# A nanobody against a Ferroplasma DUF5611 protein

An arginine stands almost at the beginning of the DUF5611 domain-containing protein from Ferroplasma, offering a positive charge, a long aliphatic stem and an accessible backbone. It is part of the site faced by the nanobody studied here, along with a threonine-rich strand, the loop that follows it and a neighboring helical surface.

The target sequence, which may be one domain of the full protein, is: MRTYPVKKTIKINETYVMETLKSRNLEFQQEGDHIISSYPGLKKIELWTDGKKLYVETETDTQYSNPGETIKFFNNLLEALTGYTTKERKKLISK

The starting nanobody is: QVQLVESGGGLVQAGGSLRLSCTASGRTISNDPVAWFRQAPGKERDRVSAISESGSSTWYHDSVKGRFTISRDNAKNTVYLQMNSLKPEDTAVYYCAASELEFNFYLGYYDYWGQGTQVTVSS

In silico complex, binder last:
Amino acid sequence: MRTYPVKKTIKINETYVMETLKSRNLEFQQEGDHIISSYPGLKKIELWTDGKKLYVETETDTQYSNPGETIKFFNNLLEALTGYTTKERKKLISK
Amino acid sequence: QVQLVESGGGLVQAGGSLRLSCTASGRTISNDPVAWFRQAPGKERDRVSAISESGSSTWYHDSVKGRFTISRDNAKNTVYLQMNSLKPEDTAVYYCAASELEFNFYLGYYDYWGQGTQVTVSS
Repeated sequence: MRTYPVKKTIKINETYVMETLKSRNLEFQQEGDHIISSYPGLKKIELWTDGKKLYVETETDTQYSNPGETIKFFNNLLEALTGYTTKERKKLISK
Repeated sequence: QVQLVESGGGLVQAGGSLRLSCTASGRTISNDPVAWFRQAPGKERDRVSAISESGSSTWYHDSVKGRFTISRDNAKNTVYLQMNSLKPEDTAVYYCAASELEFNFYLGYYDYWGQGTQVTVSS
């Protein structure tokens, strides 16, 4: 489970997470307060929030042949959900 | 601080077996896909095997398929490489590496590397 800070300008909740996935044409399922999706290269993307932080759990497809697109997608998704760029997230979580 | 520590290397006769371990401290590696690399003298570092966060997805370089098995024990924060039917060509320093998911697992960028463990296979 990975934990990400969320910019104060974003009101993160289940609706915000689902709308962000919909805007990217991703299918998802709800399991309680967790939102389950996938993408080529990621067999599972599990997302949930306590209203302050974003929690993420993944299952990587080690057989997938084009991981560059997967990483671009995932970094873009995290930026949309948290309001922080990849550089900013790495700086914040490396403490 | 994050550290990956490899162990289990050594000298072994051709046809023999070794089990390498990679234990993390300062970070729970169950969140990370993990890979084993090896580097022989005068050669580039090559990826040998990879394992997904839960262990449900694995990858092997063609030169080791059928001989090497990657596994993990997330309760022990450890990844293993079981190496069977070893050949002199397998002689190398073996490294484990873990990626934060934000960086491409397969583009050769890994955030954390171990110091390596020597494997020497004699004929």

All structures and binding effects described here are computed predictions, not measurements. Residues are numbered sequentially along each chain, without an antibody numbering scheme.

In the starting model, the binder's CDR1 meets the target's M1, R2 and T60, with binder D32 forming a salt bridge to R2. CDR2 runs along the target from T58 to Q63. CDR3 reaches both R2 and the target's helices. Each variant is made from the best design so far, and its edits are carried forward only if it improves on that design.

## CDR2 and CDR3 around the threonine-rich strand

For F105W, the prediction is a neutral change. The binder's F105, in CDR3, only grazes the target's I71, whereas the larger tryptophan rests against the target's T60. Meanwhile binder E102 loses its salt bridge to target R2. The gain and loss may offset each other, and phenylalanine stays.

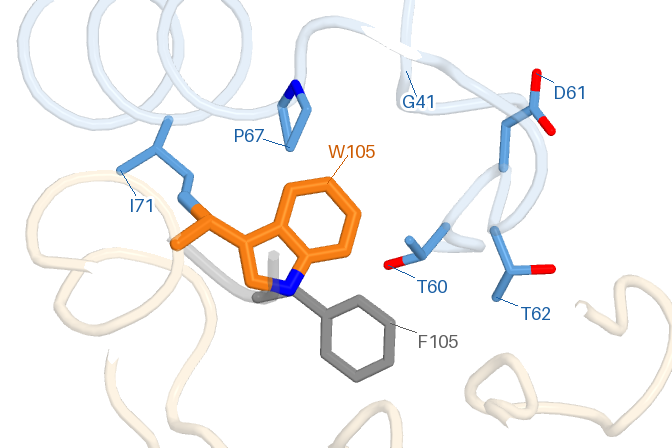
F105W near the target's T60, P67 and I71, with the old side chain in gray, the new one in orange and target residues in blue. Dashes in these pictures mark polar contacts in a single prediction; only those that persist from model to model count as bonds in the text.

Against the target, the S52K form is predicted to perform far worse than the best design so far. The binder's S52, in CDR2, hydrogen-bonds to target E59 and lies against target T60. Lysine might seem a natural partner for a glutamate, but the variant cannot be placed on the target with confidence. A long side chain probably does not fit where the short hydroxyl does.

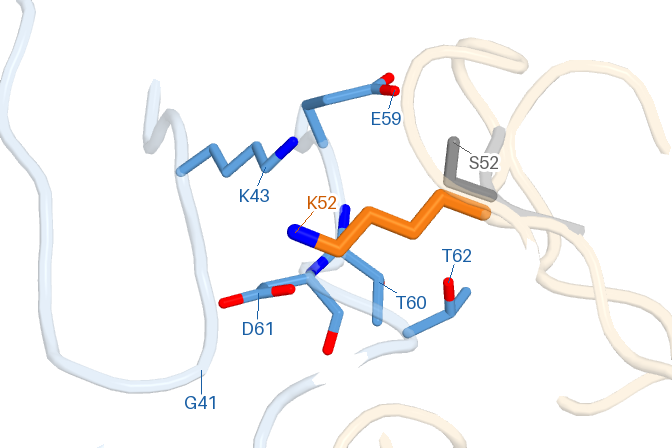
S52K, laid onto the earlier design's pose, beside the target's K43, E59 and T60.

E53K in the binder is expected to lower affinity sharply. E53, also in CDR2, sits close to the like charge of target E59, so a charge reversal looks attractive. However, E53 also hydrogen-bonds to the target's T58 and T60, including the T60 backbone. Lysine cannot accept hydrogen bonds as a carboxylate does, and no reliable complex emerges. Those bonds seem to matter more than the nearby repulsion.

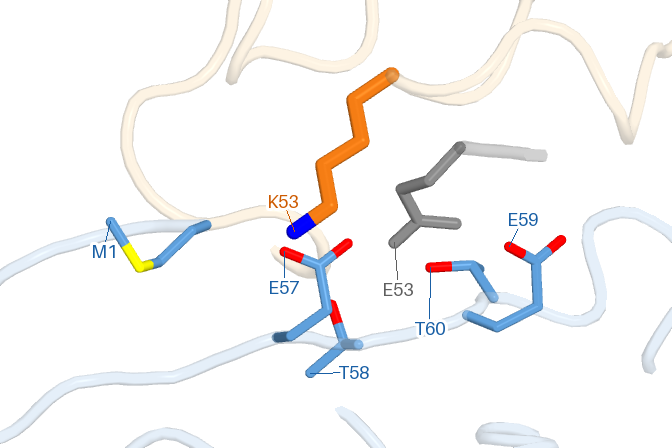
E53K beside the target's T58, E59 and T60.

Introducing S52F greatly loosens the predicted grip on the target. Phenylalanine removes the hydroxyl that bonds to target E59 and puts a ring in its place, leaving the binding arrangement uncertain. Lysine and phenylalanine differ in chemistry but are both large, which suggests that space is limited at binder position 52.

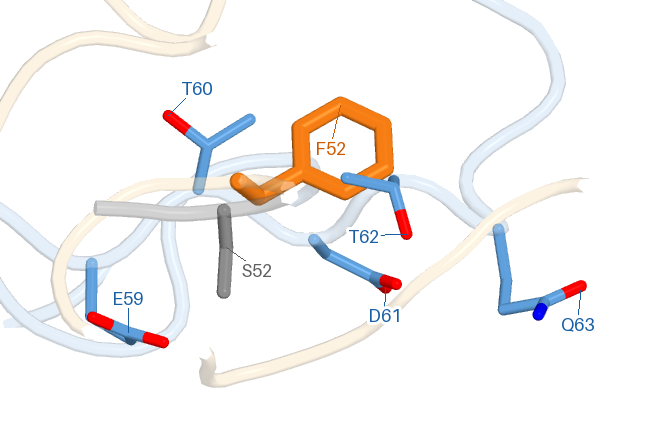
S52F, laid onto the earlier design's pose, near the target's E59, T60 and T62.

The computed result for L101D is a large setback. In CDR3, the binder's L101 nestles against target T58 and F74, joining a strand to a helix through nonpolar contact. With aspartate, the model finds no dependable placement. A likely reason is that a carboxylate covers this surface poorly and is costly to remove from water.

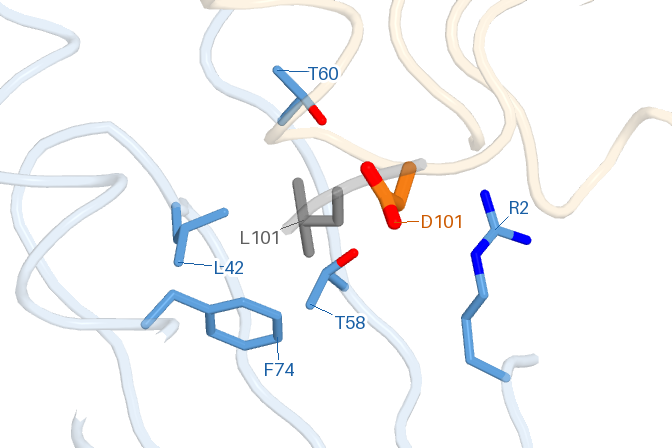
L101D among the target's R2, L42, T58 and F74.

The I51F form is predicted to bind far less well than the best design so far. The binder's I51, in CDR2, makes only a glancing contact with target T62, yet the variant has no well-defined docking. So small a contact does not explain the loss. This position usually points into a nanobody's core, where a larger ring could displace the loop.

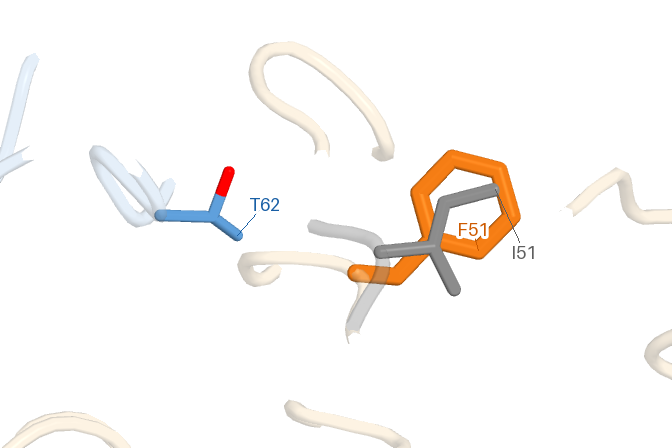
I51F, laid onto the earlier design's pose, near the target's T62.

## Where CDR1 meets the target's T60

P33L in the binder is expected to lower affinity. P33 lies against target T60, and leucine keeps that contact, although binder E102 loses its salt bridge to target R2. That loss alone is an unconvincing explanation, since it also accompanies the neutral F105W. The shape or rigidity of proline may be what counts.

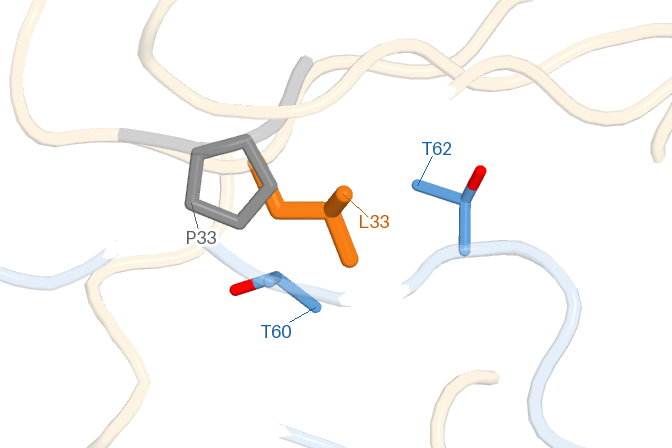
P33L beside the target's T60 and T62.

Making P33A in the best design so far also weakens its predicted grip. Alanine still touches target T60, so the contacts do not account for the result. With both a larger and a smaller side chain faring worse, a reasonable inference is that the proline ring holds CDR1 in a useful conformation.

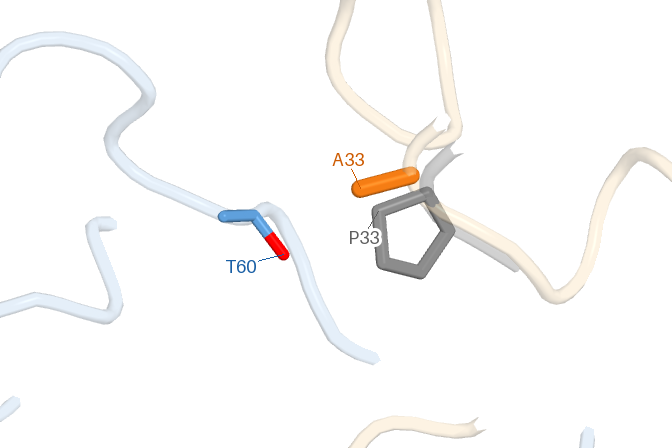
P33A beside the target's T60.

## The CDR2 edge and the helical face

Together, E53Y and F103I amount to a large predicted setback. The first removes the binder carboxylate that bonds to target T58 and T60. The second replaces a CDR3 ring that leans on the target's helical T86 and K90. The variant has no trustworthy position on the target, and the damage cannot be divided between the edits.

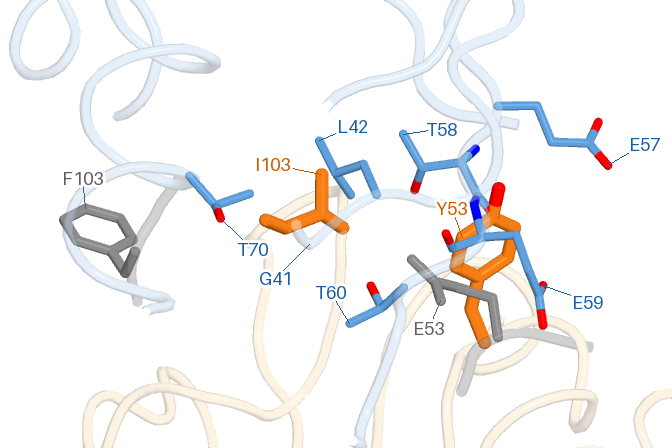
E53Y and F103I, laid onto the earlier design's pose, with the target's T58, E59, T60 and T70.

Against the target, the E53H form is modelled as far worse than the best design so far. Histidine can form hydrogen bonds, but its ring lacks the reach and paired oxygens of glutamate, and the predicted complex is again unreliable. The variants at binder position 53 are all consistent with a specific fit between the carboxylate and the target's T58 and T60.

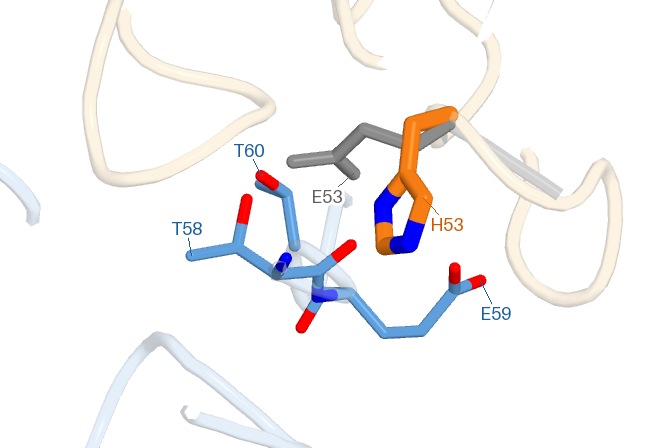
E53H, laid onto the earlier design's pose, beside the target's T58, E59 and T60.

S54R and S56G together are expected to raise affinity. Both CDR2 serines originally hydrogen-bond to target E59. R54 keeps a backbone bond to E59, lies along it and reaches target E57 to form a salt bridge, while G56 bonds to E59 through its backbone. Binder S52 now also rests against E59, and binder S57 gives up a backbone bond to target T62.

An arginine suits this acidic stretch, and glycine may ease the turn of the loop, but neither edit is tested alone. Both are carried forward in the new best design.

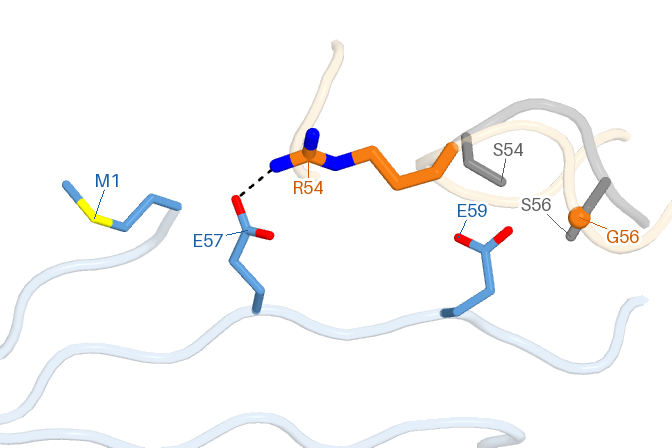
S54R and S56G beside the target's E57 and E59.

Adding S52N and E102Y to that design loosens its predicted grip. N52 bonds to the backbone of target T60 and still touches that residue, but loses serine's bond to target E59. In CDR3, E102 has a salt bridge to target R2, hydrogen bonds to target Y4 and N75, and close contact with target Y4, F74 and L78. Tyrosine trades these for contact with target I71.

The whole binder shifts. Its R54 approaches the like charge of target K44, its N31 and A50 lose their packing against target R2 and T62, and its F103 moves against target T60. Either edit could be responsible, and neither is kept.

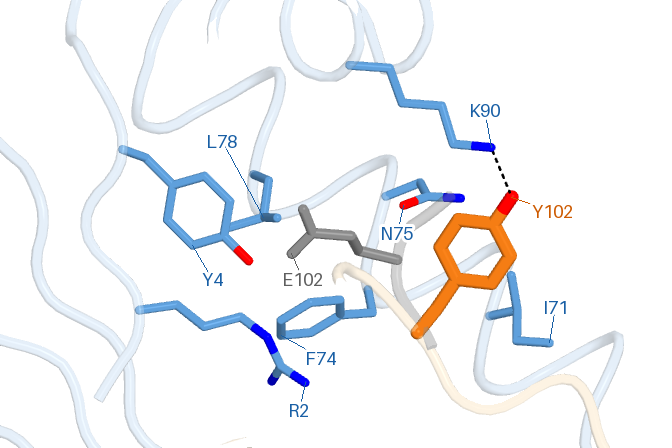
E102Y among the target's R2, Y4, I71, F74, N75 and L78.

## CDR3 and CDR1 across the rest of the site

For E100S, the prediction is an improvement. The binder's E100, in CDR3, bonds to target R2 through its backbone, while serine in this variant only brushes R2. No new contact explains the gain. The glutamate side chain forms no salt bridge with the target, so removing it may spare the cost of confining an unpaired charge. S100 joins R54 and G56 in the best design so far.

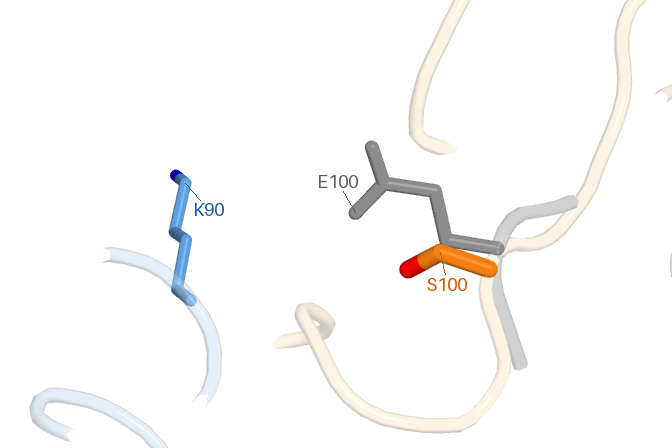
E100S with the target's K90.

The P33T form is predicted to perform far worse than the best design so far. Threonine replaces the CDR1 ring that rests on target T60 with a branched, polar side chain, and no convincing complex results. Like leucine and alanine, it lacks proline's backbone constraint, which supports a structural role for binder P33.

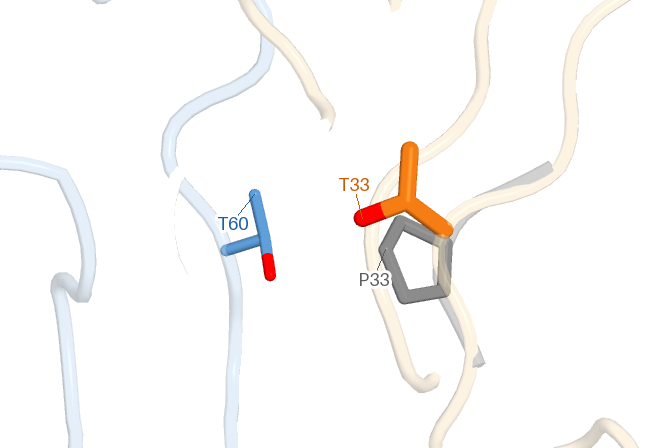
P33T, laid onto the earlier design's pose, beside the target's T60.

Y109N in the binder is expected to lower affinity greatly. The CDR3 tyrosine covers the target's helical P67 and I71, whereas asparagine makes no lasting contact with the target. A new contact between binder S57 and target K43 does not compensate. This nonpolar patch appears to need a broad side chain that a short amide cannot replace.

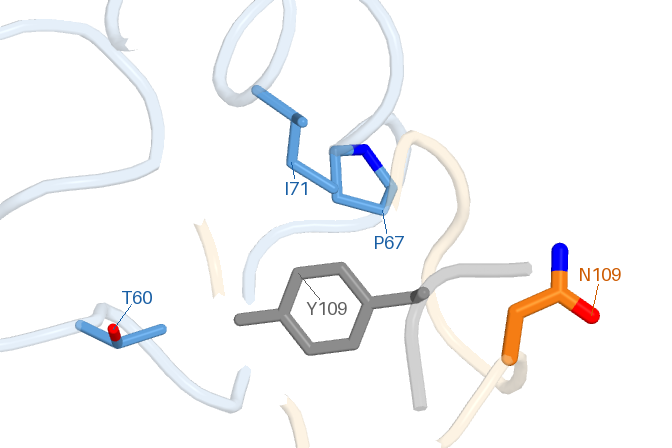
Y109N near the target's T60, P67 and I71.

Grafting V34M onto the best design so far improves its predicted grip. Neither valine nor methionine at this CDR1 position touches the target consistently, and binder N104 loses its contact with target I71, so the contacts do not explain the gain. Position 34 normally faces the nanobody core, where methionine might better support the loop bearing D32 and P33. The edit is kept.

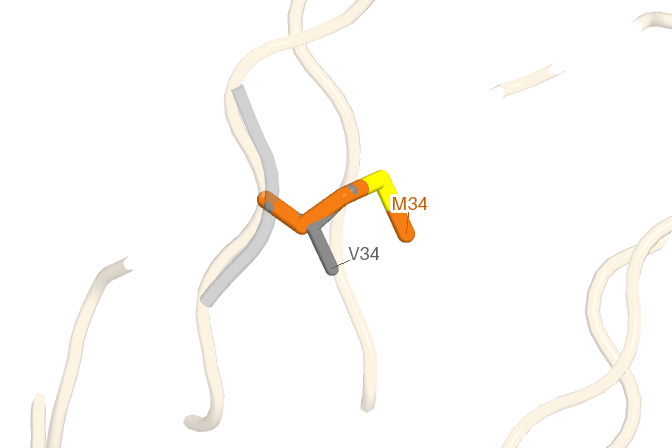
V34M, with no target residue close enough to be drawn.

## What the target favors

The best design overall carries V34M, S54R, S56G and E100S. It is predicted to bind far better than the starting nanobody, with a confidently modelled interface.

Its sequence is: QVQLVESGGGLVQAGGSLRLSCTASGRTISNDPMAWFRQAPGKERDRVSAISERGGSTWYHDSVKGRFTISRDNAKNTVYLQMNSLKPEDTAVYYCAASSLEFNFYLGYYDYWGQGTQVTVSS

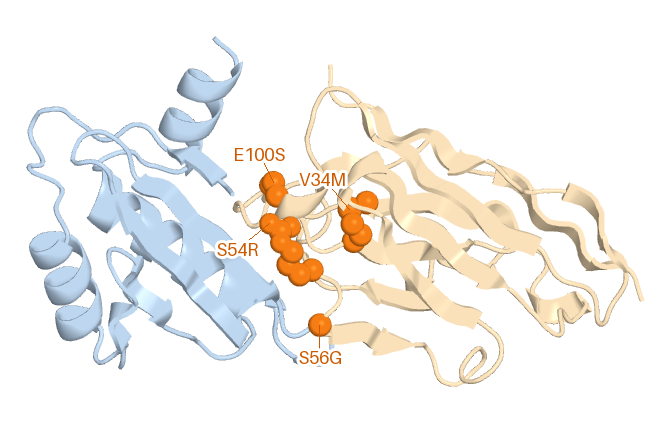
The whole final complex, with the target in pale blue, the binder in pale orange and the side chains that differ from the start as orange spheres.

The predictions favor a CDR2 closely fitted to the target from E57 to Q63. That means a small hydroxyl at binder position 52 for target E59, and a glutamate at 53 for target T58 and T60. They also favor the R54 and G56 pair, in which arginine reaches target E57 and both backbones bond to E59. Binder S57, T58 and W59 continue the contact along the target's T62 and Q63.

Target R2 is met by the binder's D32 carboxylate, by N31 and, in the final model, by the backbone of S100. The nonpolar surfaces favor leucine at binder position 101 against target T58 and F74, and tyrosine at 109 over target P67 and I71. The early contacts of binder E102 and F103 do not feature in the final model, so their importance is less certain. Proline at 33 and methionine at 34 are preferred, possibly because they shape CDR1.

The predictions argue against bulky replacements at binder positions 51 and 52, against replacing P33 or E53, and against short polar side chains at 101 and 109. A positive charge near the acidic strand is not enough in itself: it appears in an improved design at position 54, but is strongly disfavored at 52 and 53, where it displaces side chains that already hydrogen-bond to the target.